# Nanobody design against Klebsiella pneumoniae YdgT

The target was the transcription modulator YdgT from Klebsiella pneumoniae.

Target sequence: MTVLDYLLKFRKISSLESLEKLFDHLNYSLTDTQELVNMYRAADHRRAELVSGGKLFDVGQVPKSVWRFVQ

Starting nanobody, numbered sequentially along the chain: QVQLQESGGGLEQAGDSLRLSCAASGLTSRIYGMGWFRQAPGKEREFVAYINLKNGITYYTNSVKGRFTISRDNAKNTVYLQMNSLKPEDTAVYYCARILLASFSDDPDDYDYWGQGTQVTVSS

All structures and effects on binding were predicted by computer, and none was measured.

## K54R + S103I

With K54R + S103I, the nanobody was predicted to bind more weakly than the starting design, the initial baseline. Lys54 in the binder's CDR2 loop had formed a salt bridge with target Asp24, while Ser103 in CDR3 had hydrogen-bonded to target Asp44 and the backbone of Arg41. The variant could not be placed reliably on the target. Isoleucine is bulkier than serine and lacks its hydroxyl, a possible cause, but the two replacements were not separated.

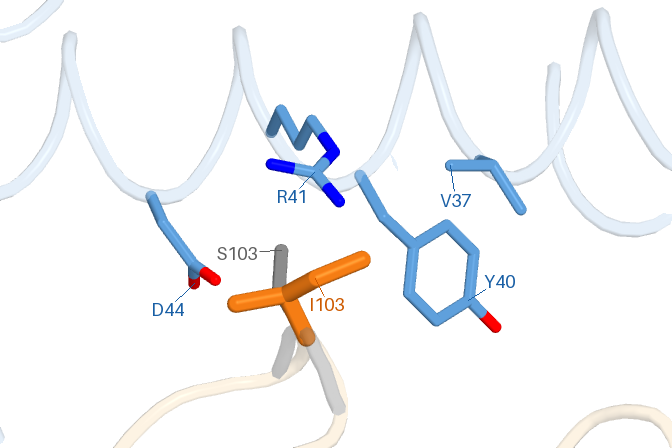
S103I near target Val37, Tyr40, Arg41 and Asp44, with the old side chain in gray, the new one in orange and target residues in blue. Throughout, dashed lines are the polar contacts of just the one model drawn; the text goes by what most predictions agree on, which may be fewer bonds.

## Y32W

Y32W strengthened predicted binding and became the baseline. In CDR1, Tyr32 had rested against target Phe23 and Arg47 and hydrogen-bonded to Glu20 and Arg47. Tryptophan gave up those hydrogen bonds but kept the packing, and the backbone of binder Leu100 gained a hydrogen bond to target Gln71. The broader ring probably covered this helical surface better.

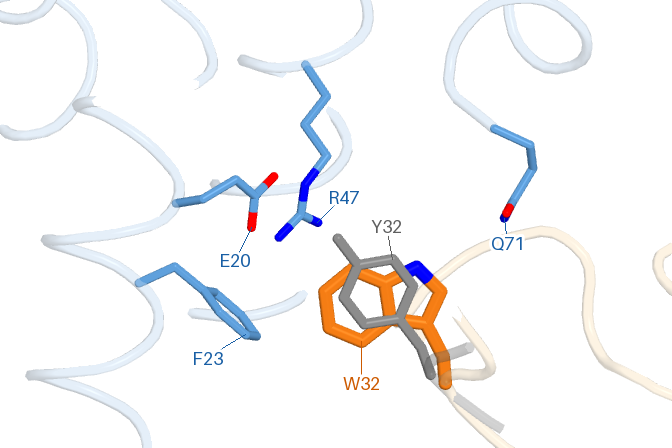
Y32W with target Glu20, Phe23, Arg47 and Gln71.

## L100F

Predicted binding was weaker with L100F. Leu100 in CDR3 had lain against target Trp67 and the terminal Gln71, whereas phenylalanine retained only Trp67 and lost the backbone hydrogen bond to Gln71. Neighboring binder Leu101 also left target Val70. The rigid ring may have shifted the loop, at a cost that new contacts from binder Asn55 to Tyr40 and Asp107 to Lys64 did not offset.

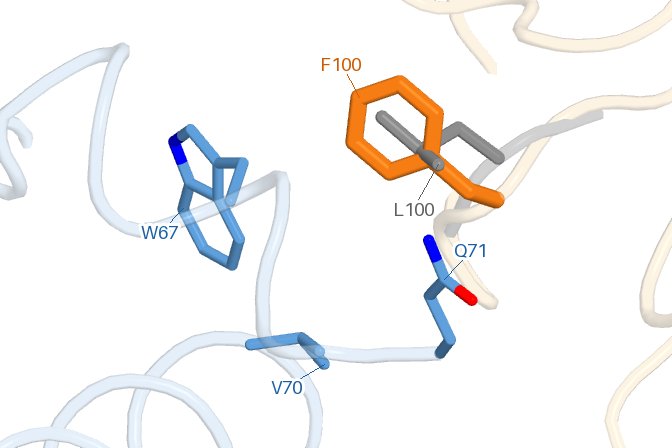
L100F beside target Trp67, Val70 and Gln71.

## R30K + S103R

The R30K + S103R design was predicted to bind far more weakly, and its modelled position was uncertain. Arg30 in CDR1 had paired with target Glu20 while lying near the similarly charged Arg47. Lysine preserved that charge, making the long arginine in place of Ser103 the likelier problem, although neither replacement was tested alone.

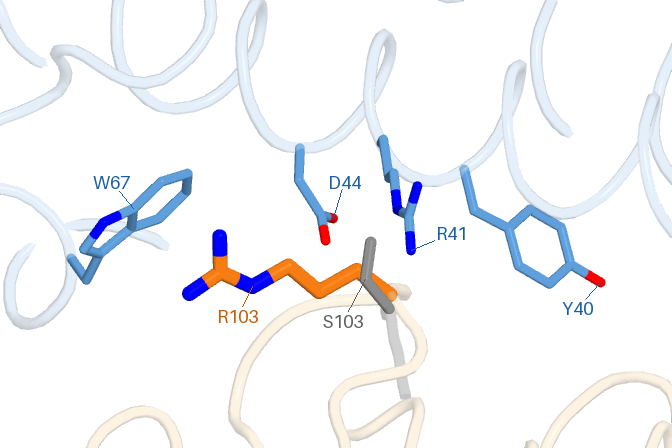
S103R with target Tyr40, Arg41, Asp44 and Trp67.

## W32Y + L101R

W32Y + L101R weakened predicted binding. Tyr32 recovered its hydrogen bonds to target Glu20 and Arg47. In CDR3, Arg101 still lay against target Asp44 and Trp67, but it formed no salt bridge with the aspartate and lost leucine's contact with Val70. Binder Leu100 also lost its hold on Trp67 and its hydrogen bond to Gln71. Tyrosine had already fared less well than tryptophan, so the arginine's share of the loss was unclear.

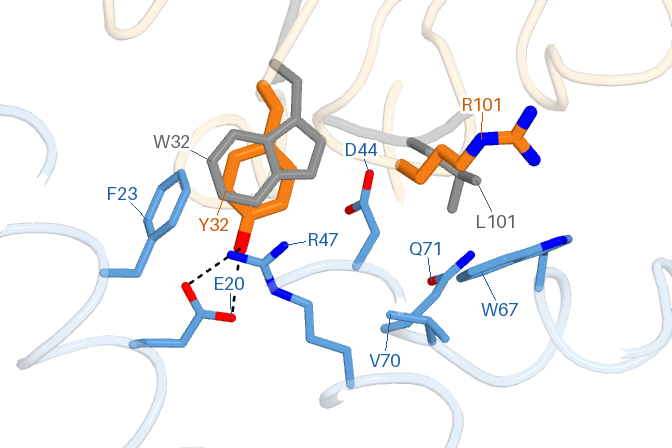
W32Y + L101R among target Glu20, Phe23, Asp44, Arg47, Trp67, Val70 and Gln71.

## S103N

On its own, S103N made predicted binding much weaker and left no dependable model of the complex. Ser103 had bonded to target Asp44 through both its hydroxyl and its backbone. Asparagine can also form hydrogen bonds, so polarity was evidently not enough, and its larger side chain probably did not fit so close to the helix.

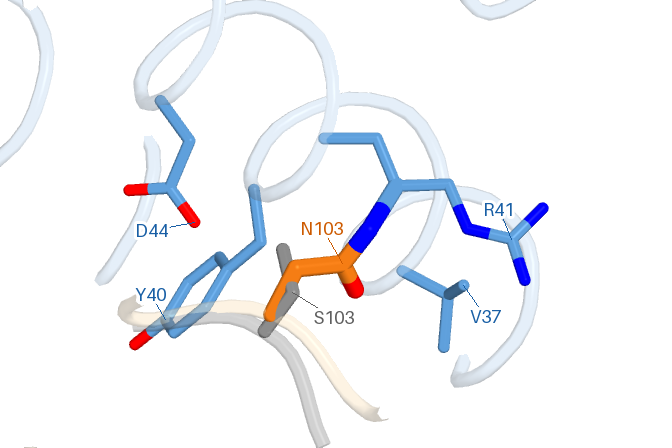
S103N next to target Val37, Tyr40, Arg41 and Asp44.

## N52S + D109E

The nanobody was predicted to bind more tightly with N52S + D109E, and both replacements entered the baseline. Position 52 in CDR2 only grazed target Tyr40 with either residue, but nearby binder Lys54 and Asn55 now settled against that ring. In CDR3, Asp109 had made no lasting contact, whereas the longer Glu109 reached target Lys64 in a salt bridge. Extra room in CDR2, the new charge pair or both could have accounted for the gain.

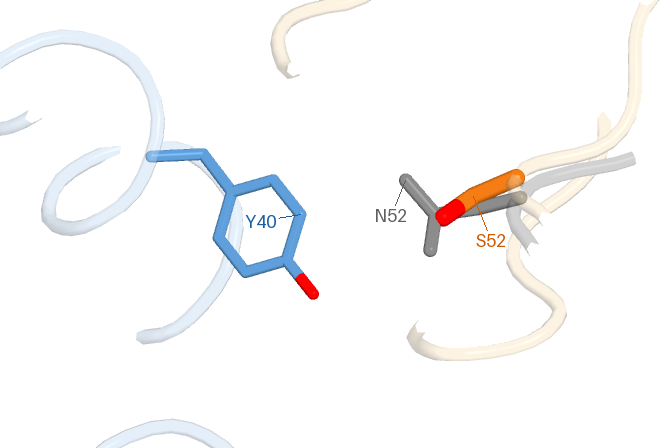
N52S beside target Tyr40.

## L100F + S103Q

Combining L100F + S103Q gave much weaker predicted binding, with no trustworthy binding geometry. Leu100 had contacted target Trp67 and Gln71, and Ser103 had bonded to Asp44 and the backbones of Tyr40 and Arg41. Phenylalanine had already been unfavorable alone, and glutamine may have added crowding against the helix.

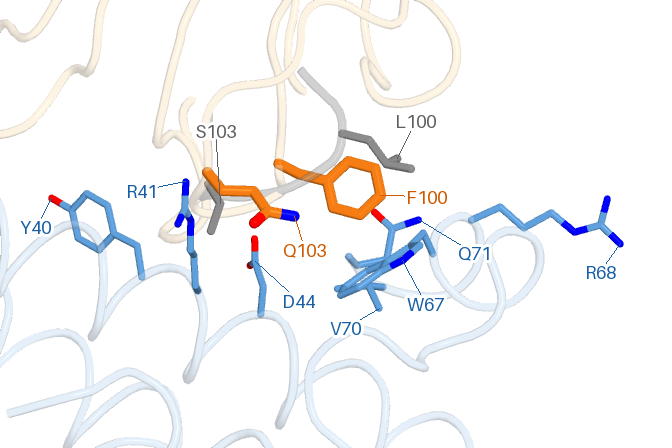
L100F + S103Q with target Tyr40, Arg41, Asp44, Trp67 and Gln71.

## R98K + S103A

R98K + S103A left predicted binding essentially unchanged, and the baseline was kept. Arginine and lysine at CDR3 position 98 both only brushed target Gln71. Ala103 lacked serine's side-chain hydrogen bonds, but it nestled against Tyr40 and Arg41 and preserved the backbone bond to Asp44. Binder Lys54 also gained packing against target Asn27. The result suggested that small size mattered more than the hydroxyl at position 103.

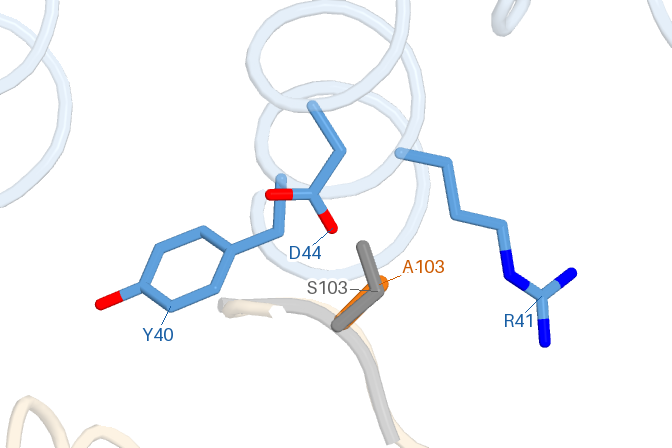
S103A with target Tyr40, Arg41 and Asp44.

## N55T + Y59F

Predicted binding was far weaker after N55T + Y59F, both in CDR2. Thr55 stayed against target Tyr40 without asparagine's hydrogen bond to it, and binder Lys54 lost its salt bridge with Asp24. Position 59 had only marginal contact with target Val37 before and after. The shorter, branched threonine may have unsettled the loop's polar contacts, though a role for the missing Tyr59 hydroxyl could not be excluded.

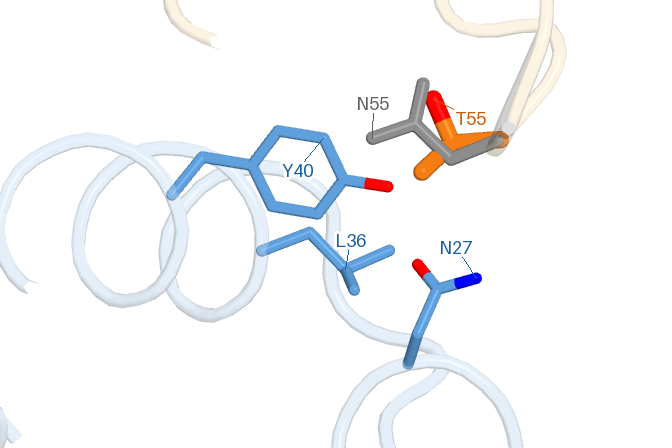
N55T near target Asn27, Leu36 and Tyr40.

## S103Q

S103Q alone was predicted to bind far more weakly than the baseline, and no reliable complex emerged. This replacement therefore did not need L100F to cause a large loss. Glutamine was probably too long for the space where serine met target Tyr40, Arg41 and Asp44.

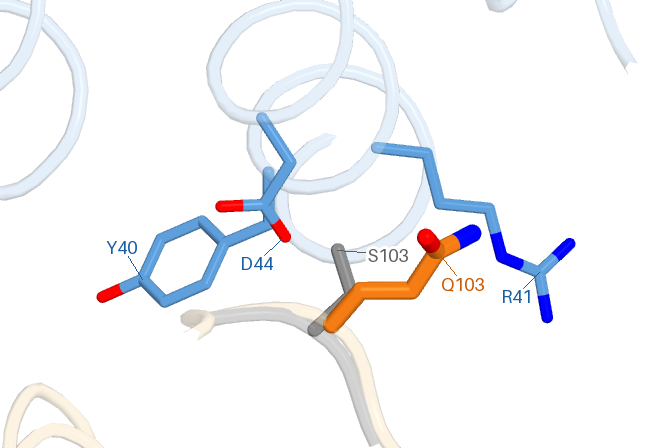
S103Q laid onto the earlier design's pose, with target Tyr40, Arg41 and Asp44.

## I57S + L101R

With I57S + L101R, predicted binding was much weaker and the nanobody's placement was unresolved. Ile57 in CDR2 had covered target Thr33 and Leu36, while Leu101 had touched Asp44, Trp67 and Val70. Both replacements exchanged a hydrophobic side chain for a polar or charged one, so lost nonpolar packing at either site was a plausible cause.

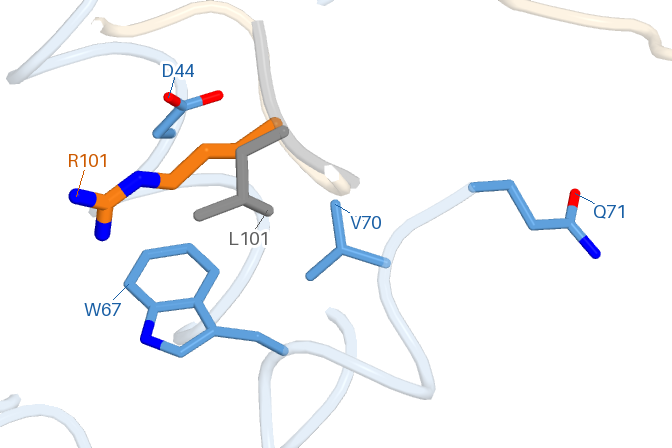
L101R with target Asp44, Trp67, Val70 and Gln71.

## K54R + L101F

The K54R + L101F design was predicted to bind more tightly and became the baseline. Arg54 reproduced lysine's salt bridge with target Asp24, backbone hydrogen bond to Asn27 and packing against Tyr40. Phe101 kept Asp44 and Trp67 but not Val70, and binder Arg98 now lay against Gln71 and hydrogen-bonded to it. Elsewhere, binder Ile57 left Leu36, and Arg30 lost both its salt bridge with Glu20 and its unfavorable proximity to Arg47.

An aromatic ring may have suited Trp67, but the gain could not be assigned to either replacement. The tolerance of Arg54 here pointed to S103I as the likelier cause of the loss in the first design.

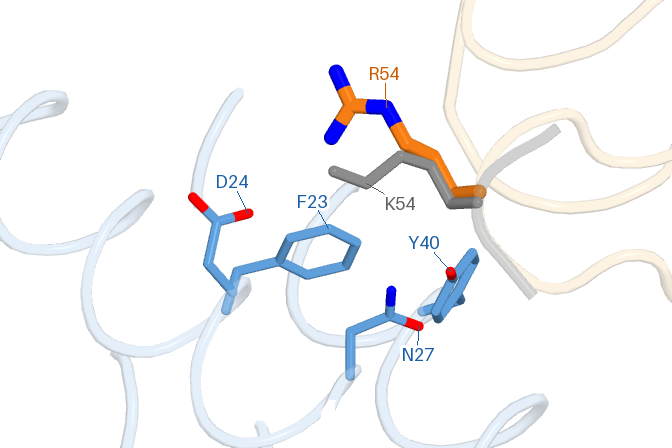
K54R with target Phe23, Asp24, Asn27 and Tyr40.

## L100F

On this baseline, L100F gave much weaker predicted binding. Phe100 again kept target Trp67 but lost the backbone hydrogen bond to Gln71, and binder Arg98 no longer rested against that glutamine. Leucine appeared better shaped to hold CDR3 against the end of the target chain.

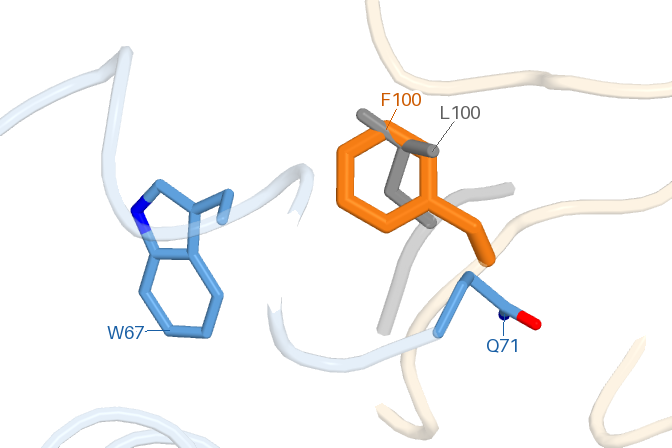
L100F beside target Trp67 and Gln71.

## W32F

Predicted binding was weaker with W32F. Phenylalanine touched the same target residues as tryptophan, Phe23 and Arg47, so the contacts alone did not explain the difference. Together with the tyrosine result, it suggested a preference for the larger ring.

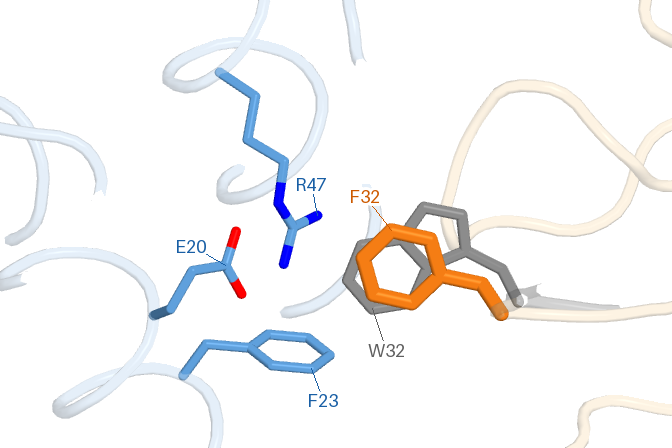
W32F with target Glu20, Phe23 and Arg47.

## S103Q

Introduced into the updated baseline, S103Q again made predicted binding far weaker and yielded no credible bound arrangement. Ser103 had still been bonded to target Tyr40, Arg41 and Asp44, and the intervening replacements had apparently made no room for glutamine.

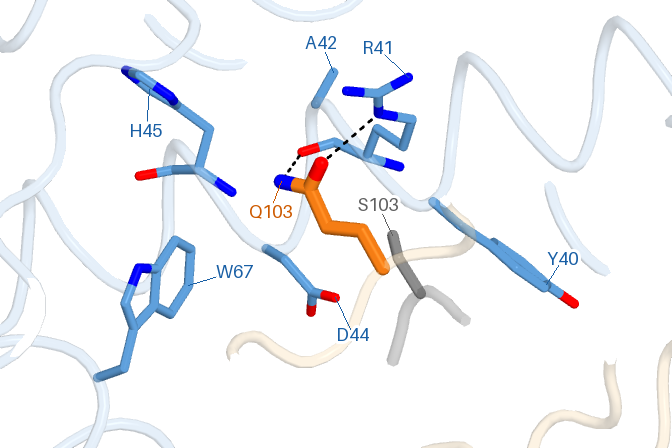
S103Q among target Tyr40, Arg41, Ala42, Asp44, His45 and Trp67.

## Final design

The best design carried Y32W + N52S + K54R + L101F + D109E. It was predicted to bind far more tightly than the starting nanobody, with a confidently modelled interface.

Final sequence: QVQLQESGGGLEQAGDSLRLSCAASGLTSRIWGMGWFRQAPGKEREFVAYISLRNGITYYTNSVKGRFTISRDNAKNTVYLQMNSLKPEDTAVYYCARILFASFSDDPEDYDYWGQGTQVTVSS

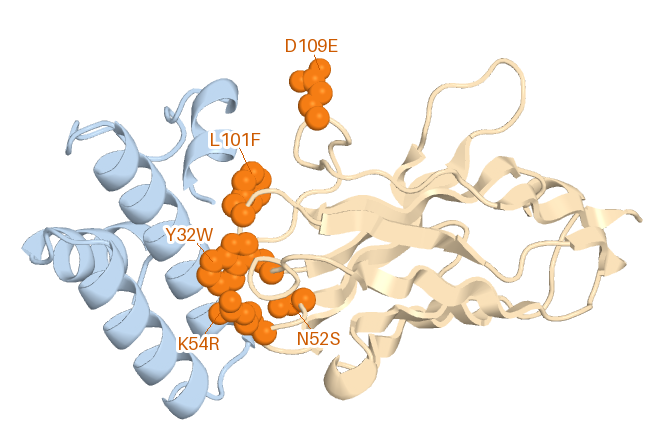
The final complex, with the target in pale blue, the binder in pale orange and side chains that differ from the start as orange spheres.

## What the predictions favored

The predictions favored a small residue at binder position 103, where CDR3 met the helix bearing target Tyr40, Arg41 and Asp44 and the backbones of binder Ala102 and Ser103 bonded to Asp44. Serine was retained and alanine appeared tolerable. Toward target Trp67 and Gln71, the preferred arrangement was leucine at 100 and a hydrophobic residue at 101, with Arg98 bonding to Gln71.

Tryptophan at 32 best suited target Phe23 and Arg47. In CDR2, the favored designs had a positive residue at 54 for Asp24 and asparagine at 55 for Tyr40. Acidic CDR3 residues complemented target Lys64, although binder Asp107 and Asp110, rather than Glu109, supplied the salt bridges in the final model.

The clearest things to avoid were side chains larger than serine at 103, phenylalanine at 100 and smaller aromatic rings at 32. Arginine at 101, threonine at 55 and serine at 57 were also suspect, but each was tested only alongside another replacement.